Shaping a nanobody against a bacterial ATPase

The surface this binder covers is mostly helical, a stretch of leucines, methionines and other nonpolar side chains bordered by charged ones. It belongs to an ATPase with chaperone activity from Betaproteobacteria, and the sequence may represent just one domain.

Target: MSESQSMPVPGSFLALYEHARHGPRVPMREIIERHEFCEDLAGMMREPARALLHEMGITESDVLERCHRGLLDPGSGLSRAEADWVVRRLAELLA

Starting nanobody: QVQLQESGGGLVQAGGSLRLSCAASGSITKIEFTGWYRQAPGKQRELLASIYSRGPNKYADSVKDRFTISRDNAKNTVYLQINSLKPEDTAVYYCNSLIREEGGDYYLYWGQGTQVTVSS

In silico complex, binder last:
């Protein structure tokens, strides 16, 4: 495992894997990789979300819902749990 | 209703260059950002560069000296110029784009990937 990778995965992200029926265990490396992907995505969404908030005069919850609906589309490459997490993370980044 | 298609990959000798394209087609109101990623066998997908409708481009430290992201809004196409290629750059390169559609919703689309193989 590379020392350059972030080791701390937040408890909120780890919790996504606690709801599995406990079939095959998911390796920690995969959890780290999915967390990095989701964190990067939330970061990239920050400026578009801010622009929508200011340009359209809508609430933060409306912006987050619009992002959430799009991320739930199967083409996003996210599970529902991951899409939920990304939107919660985006909300934190907008605060 | 939107499709992203990567192109420009191929086999190239070390030290060479390629220009990868990410062309978006379909019902597009606005492309908010496009990210370029790569994934080598046995490795995680890594973000290389991102370009936004407004604001500065961003680059991973590992590639900032060699890669340049750019766009042609008239063609709904984002480019990744990859120079001074090394064997460790061998990977499938993917783009994704966050696209605003009519109604104000945002959708994340992925391309299918384009293979870059750098021979020593």
């Amino acid at each position: 495992m590379s020392e350059s990778q972030s080791m701390p995965v937040p408890g909120s992200f780890l919790a996504l894997y606690e709801h599995a029926r406990h079939g095959p265990r998911v390796p920690m490396r995969e959890i780290i990789e999915r967390h990095e992907f989701c964190e990067d995505l939330a970061g990239m969404m920050r400026e578009p979300a801010r622009a929508l908030l200011h340009e359209m005069g809508i609430t933060e919850s409306d912006v987050l819902e619009r992002c959430h609906r799009g991320l739930l589309d199967p083409g996003s490459g996210l599970s529902r749990a991951e899409a939920d997490w990304v939107v919660r993370r985006l909300a934190e980044l907008l605060a | 209703q939107v499709q992203l298609q990567e192109s420009g990959g191929g086999l190239v000798q070390a030290g060479g260059s390629l220009r990868l394209s990410c062309a978006a087609s379909g019902s597009i109101t606005k492309i908010e950002f496009t990210g370029w990623y790569r994934q080598a066998p046995g490795k995680q997908r890594e973000l290389l560069a991102s370009i936004y409708s407004r604001g500065p481009n961003k680059y991973a430290d590992s590639v900032k000296d060699r890669f340049t992201i750019s766009r042609d809004n008239a063609k709904n196409t984002v480019y990744l110029q990859i120079n001074s290629l090394k064997p460790e750059d061998t990977a499938v390169y993917y783009c994704n784009s966050l696209i605003r559609e009519e109604g104000g919703d945002y959708y994340l689309y992925w391309g299918q990937g384009t293979q870059v193989t750098v021979s020593s």

Residues are numbered sequentially along each chain, without an antibody numbering scheme. At the start, the binder's CDR1, CDR2 and framework lie over the target from Glu33 to Pro48, while CDR3 extends to Leu52 and the stretch from Arg66 to Ser76. All structures and binding effects here are computed, not measured. Each trial mutates the parent, meaning the best binder so far, and is compared with it.

1. E32Y + G104Y + L108K alters CDR1 and CDR3. Binder Glu32 rests on target Pro48, the Gly104 backbone hydrogen-bonds to target Arg66, and Leu108 lies against target Leu41 and Ser76. Is predicted binding worse or better with this variant? Far worse, and the parent stays. No reliable pose emerges. Putting a charged lysine against Leu41 may be costly, but the three effects cannot be separated.

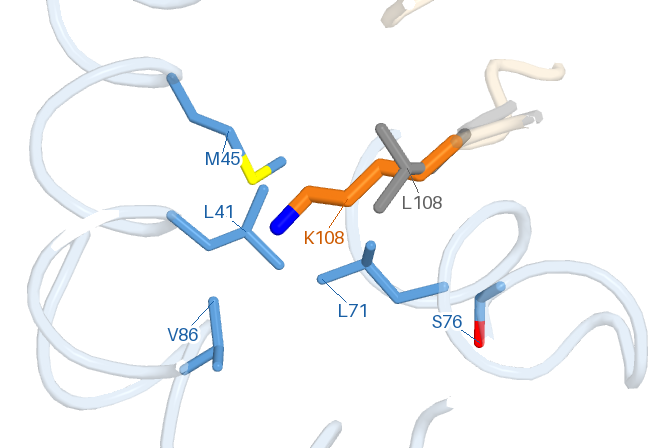
L108K laid onto the parent's pose near target Leu41, Met45, Leu71, Ser76 and Val86, with the old side chain gray, the new one orange and the target's residues blue. In every panel, a dashed line is a polar contact in that particular model; some don't hold up in repeat predictions, and the text doesn't count them.

2. Does Y52E, which replaces a CDR2 tyrosine resting on target Met44, compromise binding? No, it is a predicted improvement, and the variant becomes the parent. Glu52 only grazes Met44, while binder Tyr106 gains a hydrogen bond to the backbone of target Pro48. Removing the ring may let the binder settle differently, though the contacts do not establish why it helps.

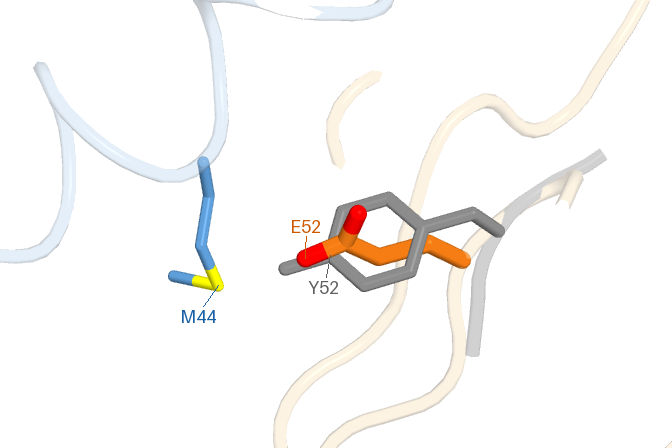
Y52E beside target Met44.

3. D105L + Y106R + L108P rewrites part of CDR3. Binder Asp105 forms salt bridges with target Arg66 and Arg69, Tyr106 touches target Pro48 and Leu52, and Leu108 meets target Leu41 and Ser76. What happens to recognition? It is predicted to suffer greatly, and the mutations are dropped. The model finds no convincing pose. A charge beside nonpolar residues or a proline constraining the loop could be responsible.

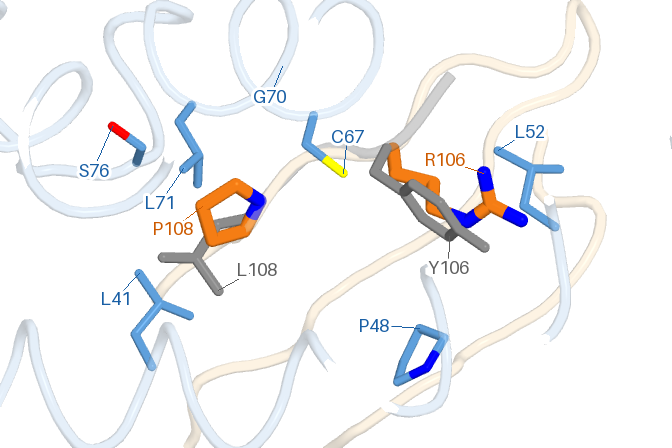
Y106R and L108P laid onto the parent's pose, with target residues including Leu41, Pro48, Leu52 and Ser76.

4. R100I replaces a CDR3 arginine that forms a salt bridge with target Glu55. Does binding get worse or better? Much worse, the model predicts, so Arg100 stays. The variant has no dependable pose. Isoleucine is shorter and uncharged, so losing the pairing with Glu55 is a plausible cause.

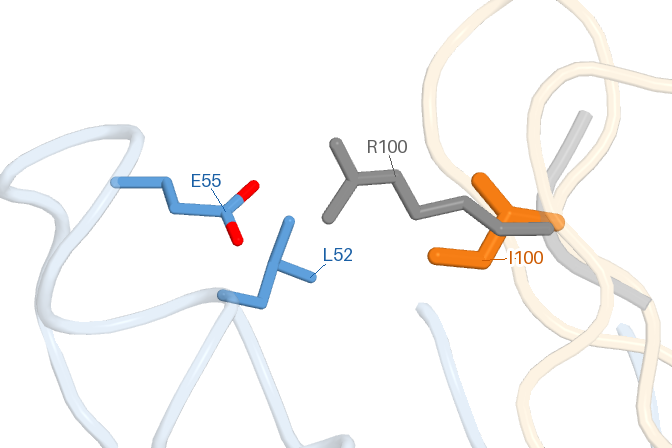
R100I laid onto the parent's pose near target Leu52 and Glu55.

5. G104L enlarges a CDR3 glycine that only brushes target Leu52, Met56 and Arg66. Does it compromise binding relative to the parent? Yes, severely in the prediction, and it is not kept. Leu104 does settle against target Met56, Ile58 and Arg66, so the contacts alone do not explain the loss. This version of the loop may accommodate the extra bulk poorly.

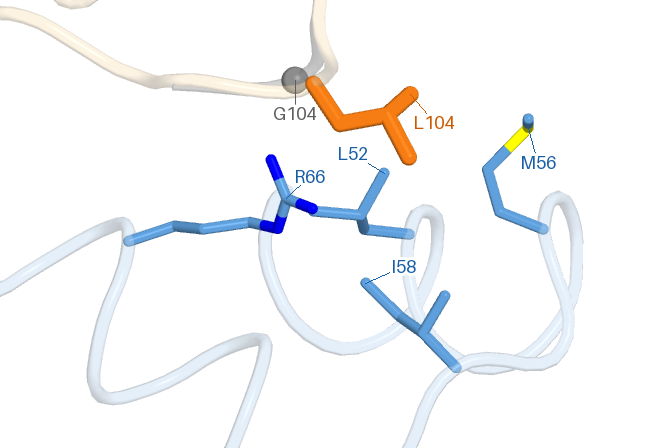
G104L among target Leu52, Met56, Ile58 and Arg66.

6. F33V shrinks a CDR1 residue that covers target Leu41, Met44 and Met45. How does this affect recognition? Predicted recognition falls sharply, and Phe33 stays. Val33 touches target Met44 and Pro48 but misses Leu41 and Met45, and binder Asp105 loses its salt bridge to target Arg66. Valine is probably too small to fill this nonpolar patch.

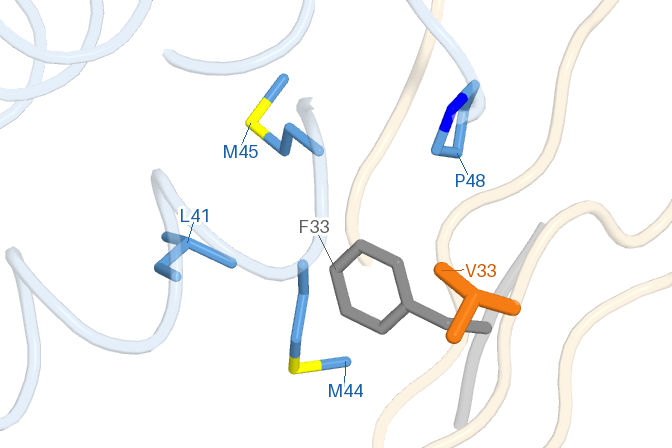
F33V with target Leu41, Met44, Met45 and Pro48.

7. G104I replaces the glycine lying loosely by target Leu52, Met56 and Arg66. Is binding worse or better with isoleucine there? Worse, by the prediction, though less drastically than with leucine, and the parent is unchanged. Ile104 presses against all of those residues. Again, added contact may not repay the cost of fitting a large side chain into this version of CDR3.

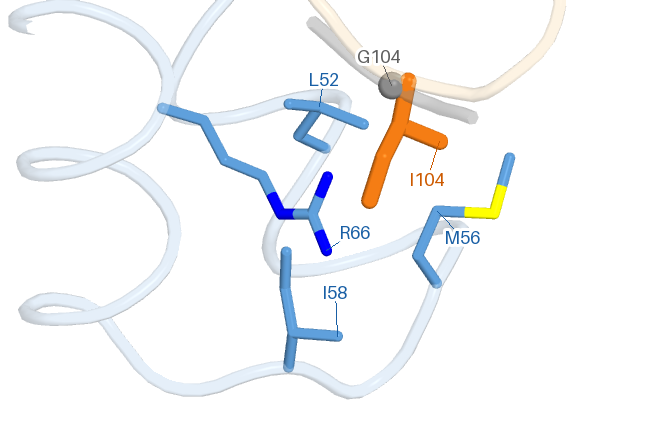
G104I among target Leu52, Met56, Ile58 and Arg66.

8. Does R100A, which trims the binder arginine paired with target Glu55, compromise binding? Yes, the predicted loss is large, and the mutation is discarded. No trustworthy pose is found. Since small alanine fares as badly as bulky isoleucine, the likely problem is the missing arginine rather than crowding by its replacement.

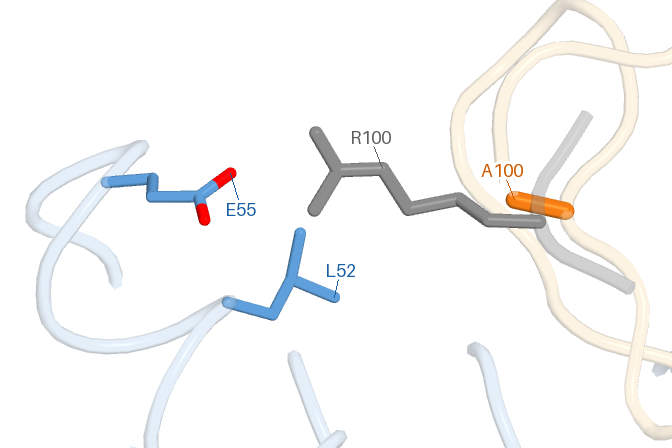
R100A laid onto the parent's pose near target Leu52 and Glu55.

9. G103D changes a CDR3 glycine whose backbone hydrogen-bonds to target Arg66. What is the effect on recognition? It is expected to suffer badly, so Gly103 remains. The model cannot place this variant with confidence. An acid near an arginine might seem attractive, but glycine allows backbone angles that other residues resist, and the loop may need that freedom.

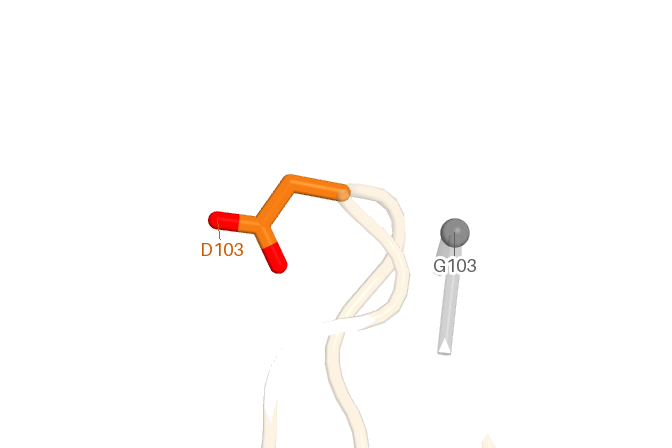
G103D, with no target residue close enough to be drawn.

10. R100Q puts a neutral, polar side chain in place of the arginine bridging to target Glu55. Does binding get worse or better? Far worse in the model, and the parent stands. Once more there is no reliable pose. Glutamine can donate hydrogen bonds, so the result suggests that arginine's charge, its reach or both are needed.

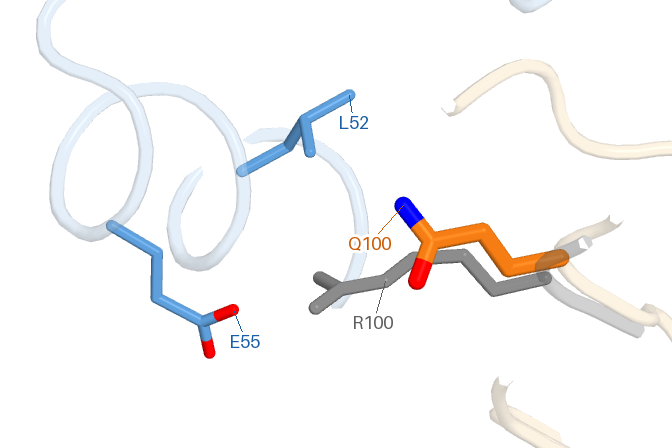
R100Q laid onto the parent's pose near target Leu52 and Glu55.

11. D105S removes the CDR3 acid that pairs with target Arg66 and Arg69. Does that compromise binding? No, it roughly matches the parent in the prediction, and is not adopted. Ser105 hydrogen-bonds to Arg69. The salt bridges appear dispensable, perhaps because water competes for these charges and a neutral partner serves about as well.

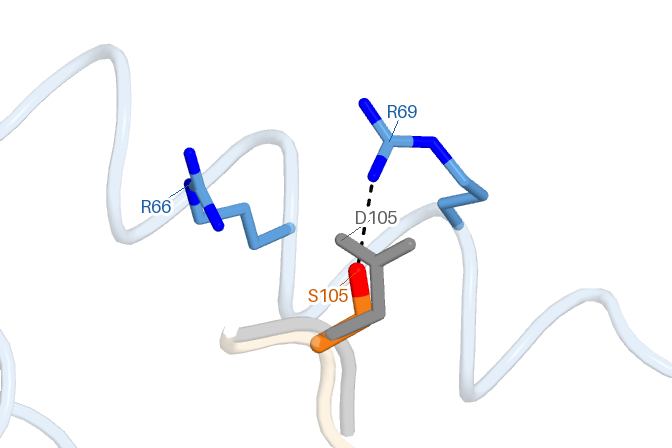
D105S beside target Arg66 and Arg69.

12. S50G + G104A + L108S spans CDR2 and CDR3. Binder Ser50 grazes target Met44, Gly104 skims target Leu52, Met56 and Arg66, and Leu108 rests on target Leu41 and Ser76. How does recognition respond? It is predicted to suffer heavily, and the set is rejected. The binder shifts, losing its hold on target Glu33, Phe37 and Met45. Gly50 has no stable contact, Ala104 brushes target Arg29, and Ser108 brushes target Leu14 and Met28. Leu108 may be an anchor, but no trial changes it alone.

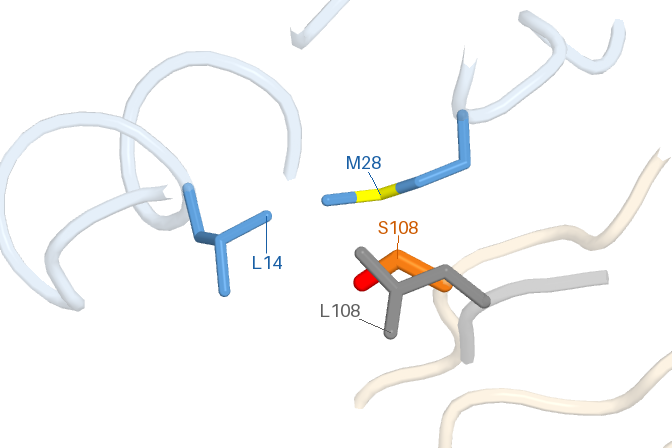
L108S near target Leu14 and Met28, with the parent laid onto the new pose.

13. K30R + G104L + Y106L alters CDR1 and CDR3. Binder Lys30 has no lasting target contact, Gly104 lightly touches target Leu52, Met56 and Arg66, and Tyr106 lies on target Pro48 and Leu52, hydrogen-bonding to the Pro48 backbone. Is binding worse or better? Better, the model predicts, and this becomes the parent. Arg30 forms a salt bridge with target Glu55, Leu104 fits against Leu52, Met56 and Arg66, and Leu106 keeps the Leu52 contact. Binder Gly103 loses its hydrogen bond to Arg66. G104L alone is strongly unfavorable, so context matters. The smaller residue at 106 may make room for it, but Arg30 could also contribute.

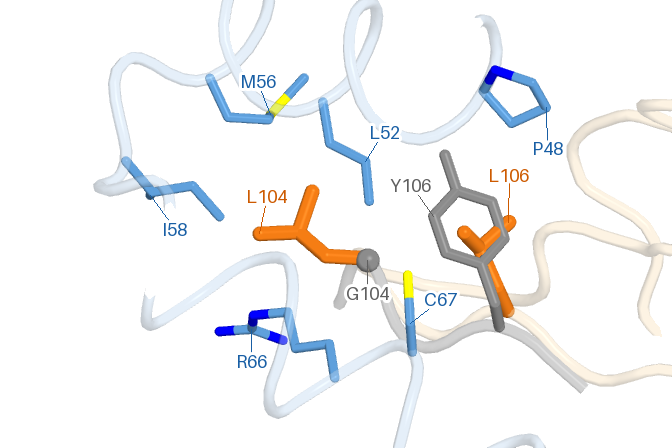
Y106L and G104L with target Pro48, Leu52, Met56, Ile58, Arg66 and Cys67.

14. Does D105Y, which replaces the binder aspartate now paired with target Arg66, compromise binding? No, predicted binding improves, and the mutation is carried forward. Tyr105 lies against target Arg66 and Arg69 and hydrogen-bonds to Arg69. Binder Gly103 regains its bond to Arg66 as Leu104 loses contact with that residue, and binder Arg45 comes near the like charge of target Arg34. The ring probably helps by covering the long arginine side chains while still offering a polar group.

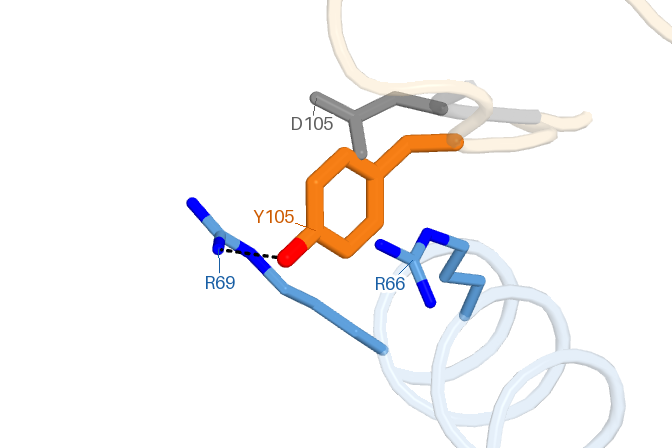
D105Y against target Arg66 and Arg69.

15. L106H changes the CDR3 leucine now resting on target Pro48 and Leu52. What does this do to recognition? Modelled recognition drops steeply, and Leu106 stays. His106 keeps Leu52 but loses Pro48, and binder Arg100 loses its own contact with Leu52. The close approach of binder Arg45 to target Arg34 also disappears. Histidine is probably too polar for this spot.

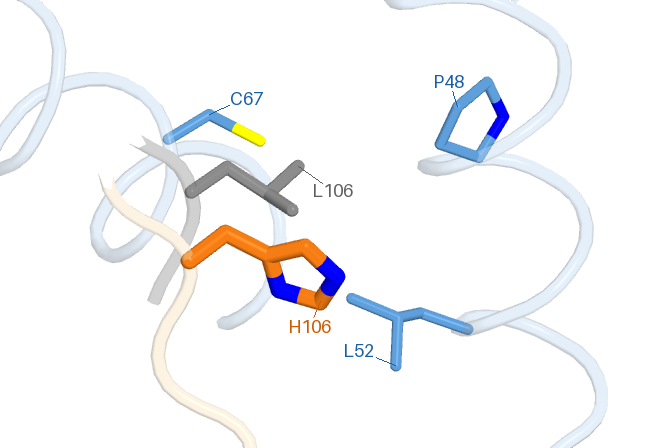
L106H near target Pro48, Leu52 and Cys67.

16. R54H replaces a CDR2 arginine with no persistent target contact. Does binding get worse or better? Most likely neither, according to the model, so the parent is retained. His54 has no steady partner either, which probably explains the indifference. Binder Arg45 is no longer close to target Arg34, with no evident benefit.

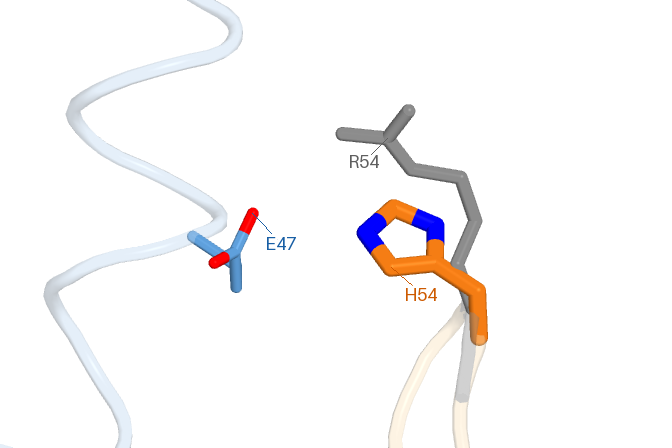
R54H with target Glu47.

17. L106M swaps the leucine on target Pro48 and Leu52 for a more flexible side chain. Does it compromise binding? No, the prediction is about level with the parent, which stays. Met106 keeps both contacts, although binder Arg100 loses touch with Leu52. Together with the histidine result, this suggests that nonpolar character matters more here than exact shape.

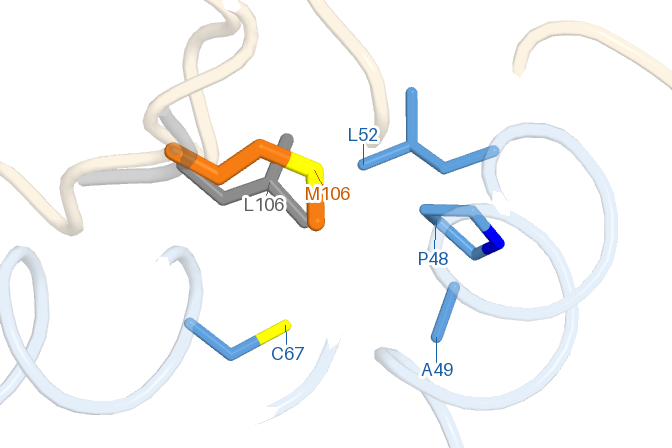
L106M among target Pro48, Ala49, Leu52 and Cys67.

18. Y107F removes the hydroxyl from a CDR3 ring lying on target Gly70 and Asp73. How is recognition affected? It looks essentially the same in the model, and Tyr107 is kept. Phe107 makes the same contacts, so the ring appears to do the work.

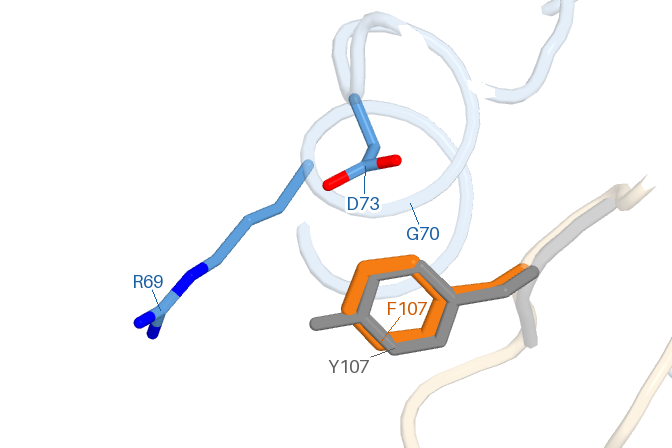
Y107F beside target Arg69, Gly70 and Asp73.

The best design overall comes from trial 14. It carries K30R + Y52E + G104L + D105Y + Y106L and is predicted to bind far better than the starting nanobody, with a confidently modelled interface.

Final nanobody: QVQLQESGGGLVQAGGSLRLSCAASGSITRIEFTGWYRQAPGKQRELLASIESRGPNKYADSVKDRFTISRDNAKNTVYLQINSLKPEDTAVYYCNSLIREEGLYLYLYWGQGTQVTVSS

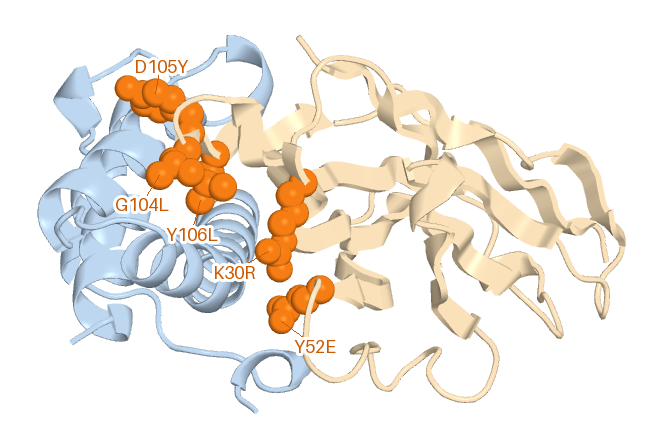
The whole final complex, with the target pale blue, the binder pale orange and the side chains that differ from the start as orange spheres.

The predictions favor a binder that covers the target's nonpolar surface closely. That means a large hydrophobic residue such as Phe33 over target Leu41, Met44 and Met45, and leucine or methionine at binder position 106 over target Pro48 and Leu52. Leu104, against target Leu52 and Met56, is favored only in the company of Arg30 and Leu106. Binder Leu108 meets target Leu41, Leu98 meets target Met45, and framework Tyr37 and Trp110 cover target Phe37, although none of these is tested alone.

Among the charged contacts, the predictions most strongly favor keeping binder Arg100 opposite target Glu55. The salt bridge from binder Arg30 does not persist in the final model. Target Arg66 and Arg69 are better served by tyrosine at 105 than by an acid, and binder position 107 accepts either tyrosine or phenylalanine over target Gly70 and Asp73. In CDR2, glutamate is preferred to tyrosine at 52, while 54 takes arginine or histidine equally. The changes to avoid, on these predictions, are neutralizing Arg100, shrinking Phe33, putting aspartate at 103 or histidine at 106, and adding bulk at 104 on its own.